Designing a minibinder against a DUF2249 protein

The target is a DUF2249 domain-containing protein from Colwelliaceae, or possibly one domain of it: MQQVDLNVSELEPPEPMTKVLTALAQLQPWQYLKVFHRREPFPLYEKLAQAGWAYQCQRIKENQFNIYIYRQTDHDKFRQQLSQHLNQKYSDL

The starting design is a minibinder of 87 residues: MALDFSGLSGPARRRLRRRLLPDGIRFMRDYQRAETSGGSPAAVRRRTLRRAARRLRIPVAEVDASADLRDFILDEQPLLWVEHQQQ

The two are predicted to dock like this:
């Protein structure tokens, strides 16, 4: 699967949420979204599930969150690819 | 204490979002109007924050001092507005 990056960390409301929703609407079937955000967007998570999306949030530090958003039907494929990325990272050390 | 707001449970957050629904509807309408007519998004955000502060019965200065509270008022409103429009 191909990763699409979206950085909304420095945007003012309502742009962070608007940009995420627009990016999801434009996402191709073979893509998933990685969002760089200054906070966790809890209201988005409820909407994602209702629209057939899943997410995984990584808190990097206090004001830095990486949020992966992928189609629920891609759950196993996404998890497999995330595991391969971690193995690739160790191989490059 | 500014950190108390960030510790709210899911049900408590949902209750606050419902109280702010009228402000969220107006925020998204005014924001879209400002974008299309060359208005001021900053002015729309400021007016929305003052209105929400009155509805929540908290001082405007407290909203001005808390980025988490401003983000809650402004960022969580778009989802409520979108749900309202998608009926």
């Amino acid at each position: 699967m191909q990763q699409v990056d979206l950085n909304v960390s420095e945007l003012e409301p309502p742009e962070p949420m608007t940009k995420v929703l627009t990016a999801l609407a434009q996402l191709q079937p073979w893509q998933y979204l990685k969002v760089f955000h200054r906070r966790e967007p809890f209201p988005l998570y409820e909407k994602l599930a209702q629209a057939g999306w899943a997410y995984q949030c990584q808190r990097i530090k206090e004001n830095q969150f990486n949020i992966y958003i992928y189609r629920q039907t891609d759950h196993d494929k996404f998890r497999q690819q995330l595991s391969q990325h971690l193995n690739q990272k160790y191989s490059d050390l | 204490m500014a950190l108390d707001f960030s510790g709210l449970s899911g049900p408590a957050r949902r209750r606050l979002r419902r109280r702010l629904l009228p402000d969220g509807i107006r925020f998204m309408r005014d924001y879209q109007r400002a974008e299309t007519s060359g208005g001021s998004p900053a002015a729309v955000r400021r007016r929305t924050l003052r209105r929400a502060a009155r509805r929540l019965r908290i001082p405007v200065a407290e909203v001005d001092a808390s980025a988490d509270l401003r983000d809650f008022i402004l960022d969580e409103q778009p989802l409520l507005w979108v749900e309202h429009q998608q009926q």

On the target, the site combines a nonpolar surface (P13, P14, M17, L21, F42, P43) with acidic residues (E12, E15, E46) and basic ones (R38, R39, K47). At the start, the binder's helix 1 sets F27, M28 and Y31 against target P14, while R45 of helix 2 reaches target E12 and P13. Binder helix 4 runs from the target's two arginines across to M17, L21 and P43.

All structures here are computed, and each verdict on binding is a prediction from a modeled interface, not a measurement. Every trial alters the binder and is compared with the parent, the best design up to that point.

Trial 1. F72->Y + P78->F gives a far better predicted binder. Both positions are in helix 4. P78 touches target P14 and M17, and the phenylalanine extends that reach to T18 and L21. Y72 settles against target P43, where F72 had no stable contact. Elsewhere, binder S6 meets target F42, and binder R13 gains a salt bridge to target E46 and a hydrogen bond to the P43 backbone. Fuller nonpolar packing is a likely reason, and removing a proline may steady the helix, but neither change is tested alone. Both are carried forward.

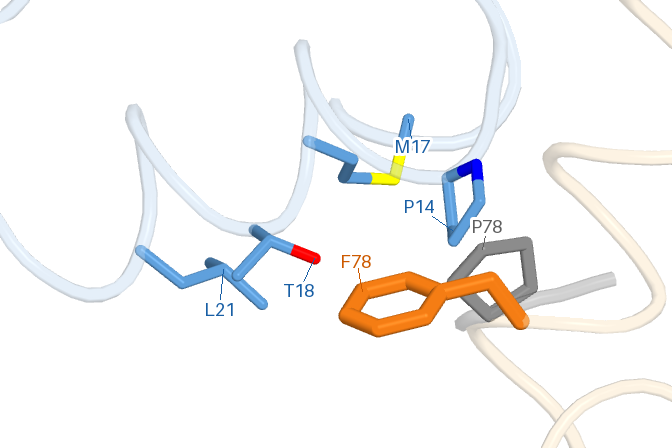
P78->F beside target P14, M17, T18 and L21, with the old side chain gray, the new one orange and the target's residues blue. These views use one predicted model apiece and draw its polar contacts as dashes; the discussion ignores those that don't recur across predictions.

Trial 2. R45->K + E76->P is predicted to be strongly deleterious, and the parent stays. In the parent, R45 lies against target E12 and hydrogen-bonds to the P13 backbone, while E76 rests on target P43. The variant cannot be placed reliably, so its contacts are unknown. Lysine keeps the charge but lacks arginine's broad hydrogen-bonding head, and proline may distort helix 4. Either could be responsible.

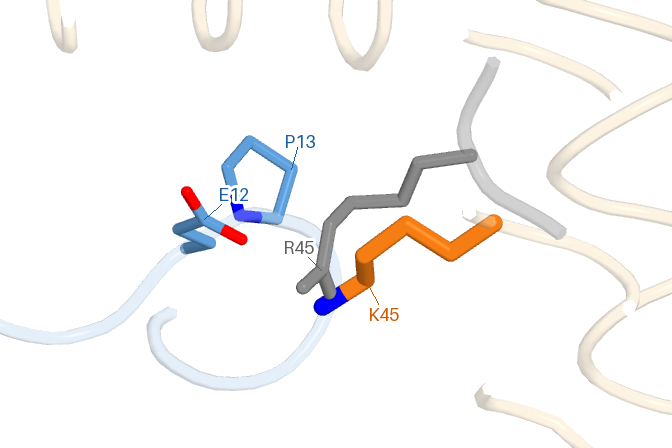
R45->K with target E12 and P13.

Trial 3. F5->Y + R45->Q is far inferior by the score and is dropped. In a binder loop, F5 packs against target F42, whereas tyrosine only grazes F42 and P43. Q45 keeps the hydrogen bond to the target P13 backbone but loses the contact with E12, along with a positive charge suited to that acidic neighbor. Binder Y72 gains contacts with target R39, F42 and the E40 backbone, which apparently do not compensate.

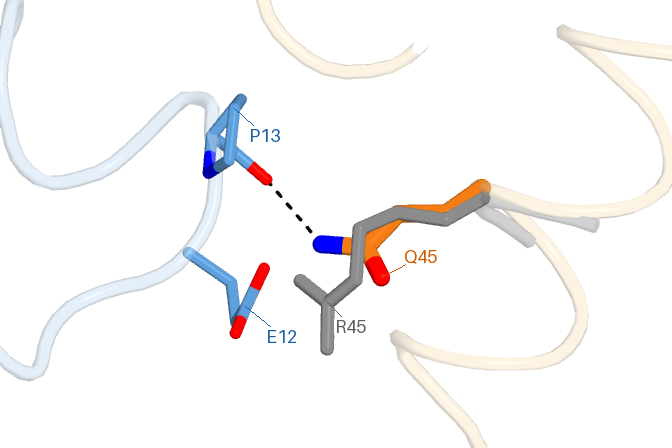
R45->Q with target E12 and P13.

Trial 4. L79->F yields a better predicted binder. The leucine, in helix 4, touches target M17, P43 and K47. Phenylalanine keeps these and adds L21 and L44, suggesting that the larger ring fills this mostly hydrophobic patch more completely. Nearby, binder Y72 picks up target F42, and binder E83 comes to rest against target K47. This variant becomes the parent.

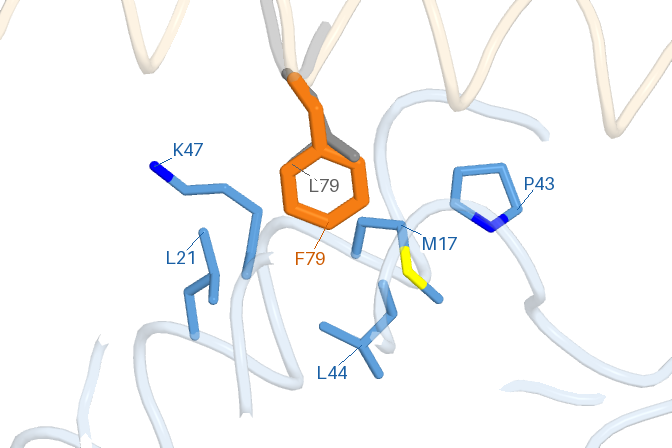
L79->F among target M17, L21, P43, L44 and K47.

Trial 5. With F27->L, the design is a poorer predicted binder, so F27 is retained. Its ring, on helix 1, lies against target P14, and leucine makes no lasting contact there. Binder Y72 also loses target F42. Aromatic faces pair well with proline rings, and the smaller, branched leucine probably cannot span the gap.

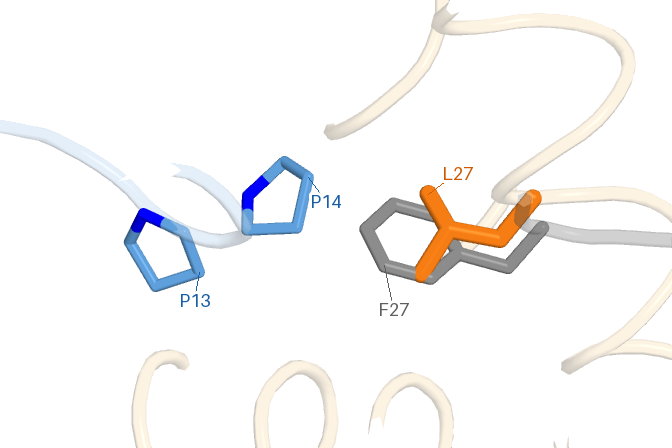
F27->L next to target P13 and P14.

Trial 6. S6->G + L74->M + D75->A is predicted to be highly deleterious and is discarded. The parent's S6 only brushes target F42, but in helix 4, L74 sits on target P13 and D75 on M17 and P43. No trustworthy binding position emerges for the variant. Disturbing adjacent interface residues in that helix is a plausible cause, though this trial cannot separate the three changes.

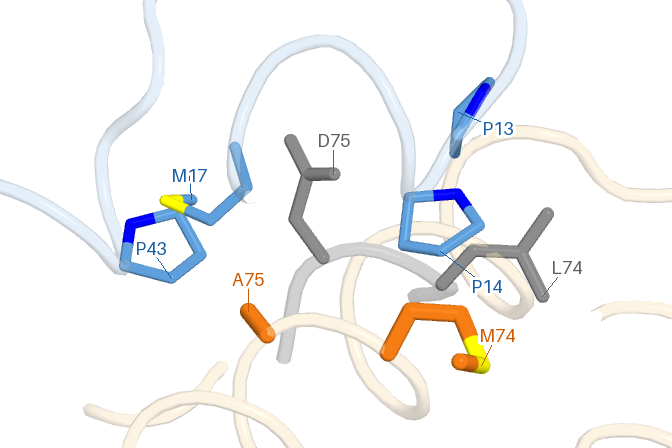
D75->A and L74->M with target P13, P14, M17 and P43.

Trial 7. F27->L + Y72->R + F79->Y makes a much poorer predicted binder, and none of the changes is kept. They affect the parent's aromatic contacts with target P14 (from F27), F42 and P43 (from Y72), and the patch around M17, L21 and L44 (from F79). The variant's placement is uncertain. F27->L is already unfavorable alone. In addition, R72 may be repelled by target R39, and Y79 may push a hydroxyl into nonpolar surroundings.

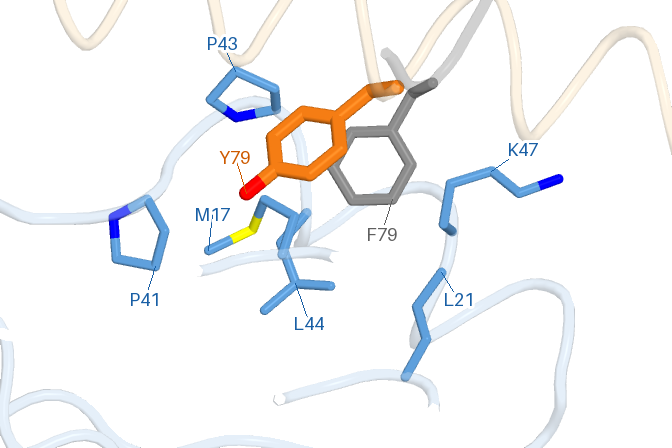
F79->Y overlaid on the parent's pose, with target M17, L21, P41, P43, L44 and K47.

Trial 8. D71->E is predicted to be neutral, so D71 remains. This helix 4 aspartate forms salt bridges with target R38 and R39, touches P13 and R39, and sits near the like charge of E12. Glutamate keeps all of this except the bridge to R39. The position appears to tolerate either length of acidic side chain.

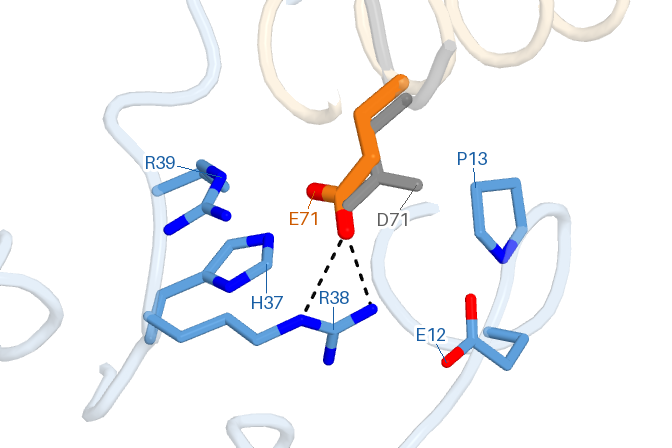
D71->E amid target E12, P13, H37, R38 and R39.

Trial 9. S6->G + D23->P + S37->E is superior by the score. Position 6 only skims target F42, before and after, and positions 23 and 37 in helix 1 have no consistent target contact in either design. Binder Y72 even loses its packing on target F42, as does binder E83 on target K47. The contacts do not explain the gain, which might come from the binder's own conformation or charge. All three changes enter the parent. Since S6->G is accommodated here, suspicion for trial 6 falls more on L74->M and D75->A.

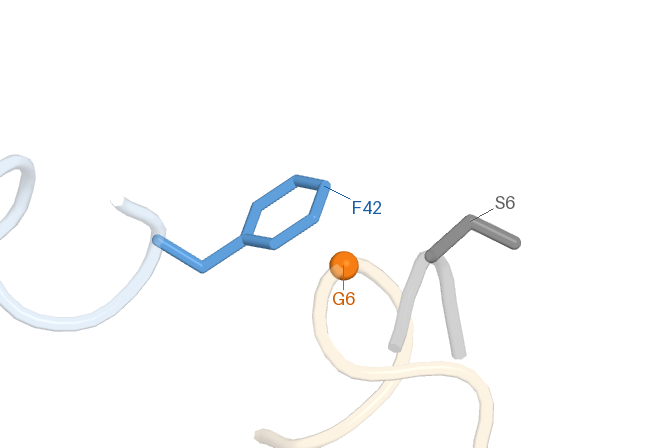
S6->G near target F42.

Trial 10. F5->W + F27->W + R55->A produces a poorer predicted binder and is set aside. W5 loses the contact that F5 makes with target F42, while W27 keeps target P14 and adds P13. Position 55, in helix 2, has no regular contact with the target either way. The loss at F42 may outweigh the broader reach of W27, but the individual effects are unresolved.

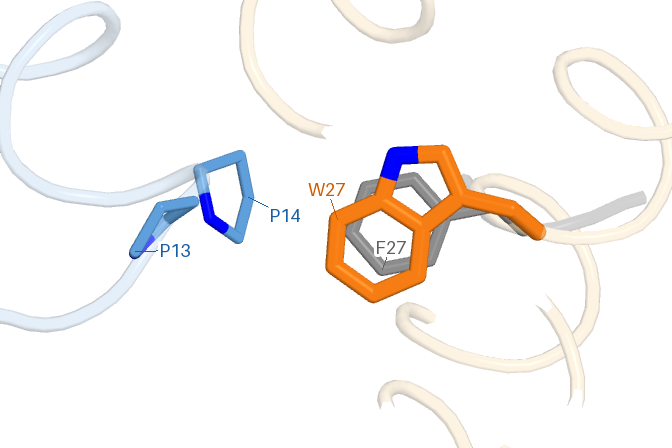
F27->W against target P13 and P14.

Trial 11. R45->Q + L74->K is inferior by the score, by a wide margin, and is not adopted. The binder shifts on the target. Q45 leaves target E12 and P13 and only grazes R59, while K74 leaves target P13 for glancing contact with Q58 and I60. Binder F5 also loses target F42, and binder D75 loses target M17. R45 and L74 both meet P13 in the parent, so replacing them together probably loosens the hold on that loop.

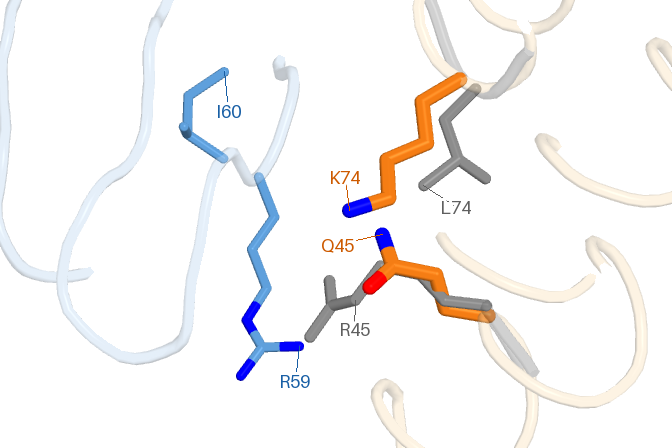
R45->Q and L74->K with the parent laid onto the variant's pose, showing target R59 and I60.

Trial 12. A2->P + F27->W + E76->L is predicted to be deleterious, leaving the parent in place. Position 2 makes no stable contact before or after. W27 again covers target P13 and P14, but L76 hardly reaches target P43, on which E76 rests. Binder M1 and Y72 meet target F42 as binder F5 lets go of it, and binder Q86 hydrogen-bonds to target K47. As in trial 10, added contacts do not ensure a better prediction, though W27 itself cannot be singled out.

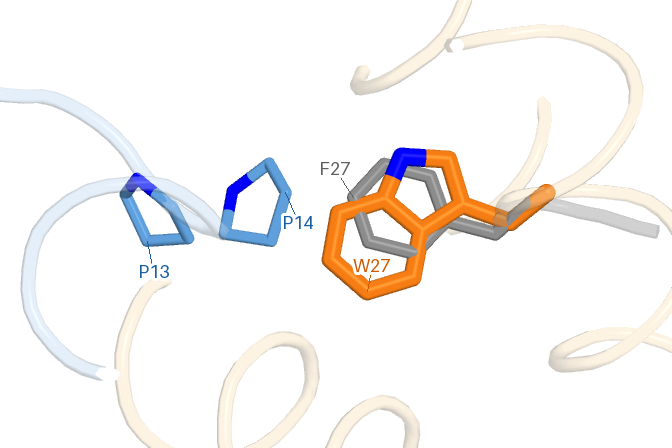
F27->W alongside target P13 and P14.

Trial 13. R13->I + D68->N + F78->N is a far poorer predicted binder and is abandoned. Isoleucine cannot make the salt bridge from R13 to target E46, nor asparagine the one from D68 to target R39. At 78, a small polar group replaces the ring that covers target P14, M17, T18 and L21. The variant has no dependable pose, plausibly because charge pairing and hydrophobic packing are weakened together.

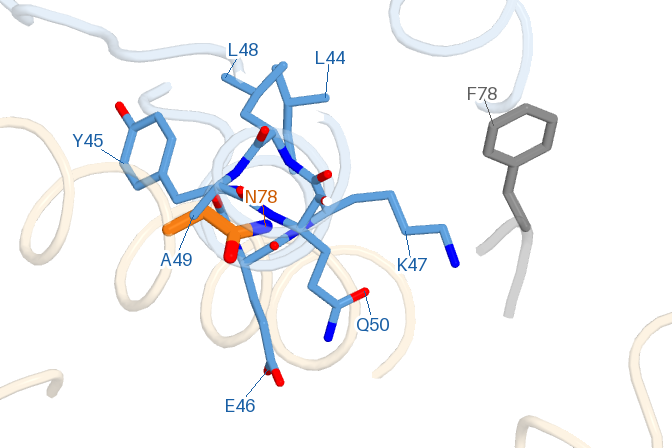
F78->N overlaid on the parent's pose, with the target stretch from L44 to Q50.

Trial 14. R13->F + F27->Q + F78->K is predicted to be severely deleterious, and the parent is unchanged. R13's pairing with target E46 is again removed. Both phenylalanines that meet target P14 become polar, with a charged lysine now at the position that faces M17 and L21. Where this variant would sit is unclear. The result fits a need for nonpolar cover here, but because trials 13 and 14 both alter R13, neither isolates F78.

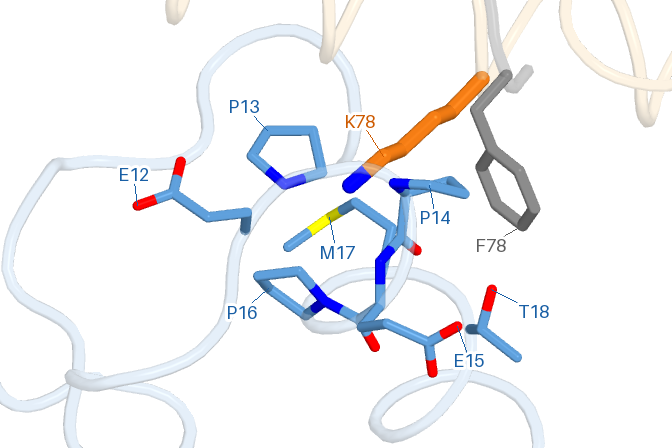
F78->K overlaid on the parent's pose, with the target stretch from E12 to T18.

Trial 15. F79->V is inferior by the score, so the phenylalanine stays. Valine still touches target M17 and P43 but no longer reaches L21, L44 or K47. Binder V82 picks up target K47, and the salt bridge to target R39 passes from binder D68 to D75. Valine is probably too short for this patch, and it is also less suited to a helix.

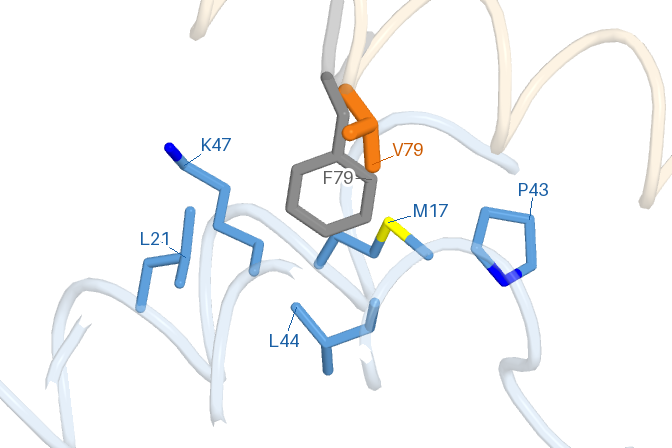
F79->V among target M17, L21, P43, L44 and K47.

Trial 16. Y72->A gives a poorer predicted binder and is not kept. The tyrosine lies on target P43, whereas alanine merely brushes target R39. Binder F5 loses target F42, and binder D75 leaves target M17 and takes over from D68 in pairing with R39. The ring seems both to supply packing and to hold neighboring contacts in place. This says nothing about whether its hydroxyl is needed.

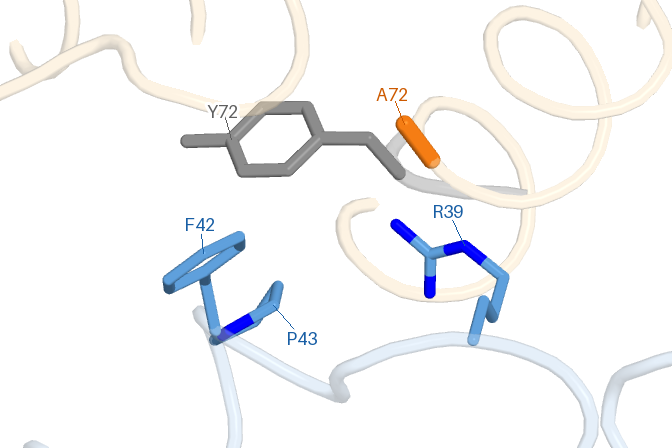
Y72->A with target R39, F42 and P43.

Trial 17. F79->L, which reverses trial 4 in the current parent, is predicted to be deleterious. Leucine retains only target P43, giving up M17, L21, L44 and K47. Binder Y72 gains target R39, F42 and a hydrogen bond to the E40 backbone, while binder F5 loses F42 and binder D68 loses its bridge to R39. As with valine, a smaller side chain seems to leave the patch underfilled. F79 is retained.

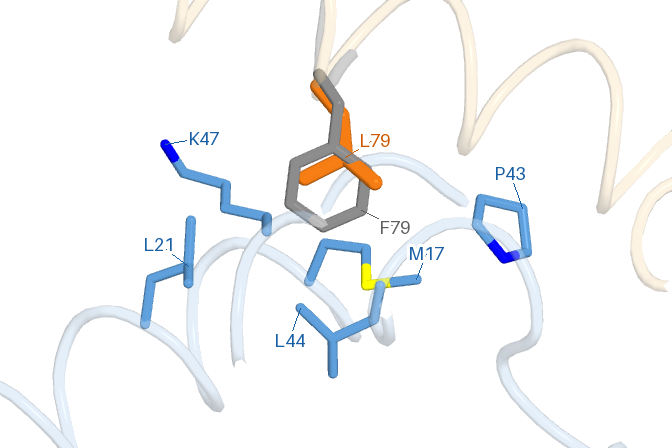
F79->L among target M17, L21, P43, L44 and K47.

Trial 18. A67->Y is a poorer predicted binder, and the parent stands. A67, in helix 4, lightly touches target R39, and the tyrosine finds no lasting contact with the target. The added bulk brings no new packing, but the contacts do not explain the decline.

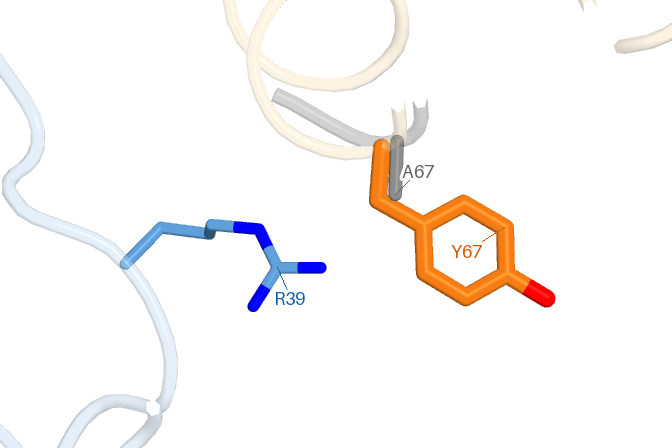
A67->Y near target R39.

The best design overall is the one from trial 9, carrying S6->G + D23->P + S37->E + F72->Y + P78->F + L79->F. It is a far better predicted binder than the start, and its interface is modeled with confidence.

Its sequence is: MALDFGGLSGPARRRLRRRLLPPGIRFMRDYQRAETEGGSPAAVRRRTLRRAARRLRIPVAEVDASADLRDYILDEQFFLWVEHQQQ

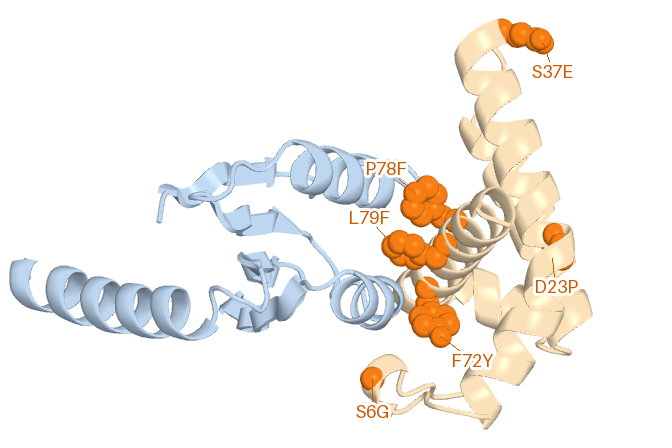
The final complex, with the target pale blue, the binder pale orange and the side chains that differ from the start as orange spheres.

The predictions favor a binder that covers this target's prolines and neighboring hydrophobic residues with aromatic rings. The clearest case is binder position 79, where phenylalanine spans target M17, L21, P43, L44 and K47 and outperforms both leucine and valine. Single changes also favor phenylalanine over leucine at 27, against target P14, and tyrosine over alanine at 72, against target P43. Binder F78, lying across target P14, M17, T18 and L21, belongs to the largest gain, although it is never tested alone. Binder F5 on target F42, L74 on target P13, and M28 and Y31 on target P14 extend this packing.

Around that core, the favored design matches the target's charges. Binder R13 pairs with target E46, binder D68 and D71 with target R39, and binder E83 with target K47, while binder R45 meets target E12 and the P13 backbone. Glutamate serves about as well as aspartate at 71. Support for the other charged positions comes only from combined changes or the modeled contacts.

The predictions argue against shrinking the rings at binder positions 27, 72 and 79, or putting tyrosine at 67. More tentatively, since these changes are only tried in combination, they disfavor polar side chains at 74 and 78, proline at 76, and replacing F5, R13 or R45.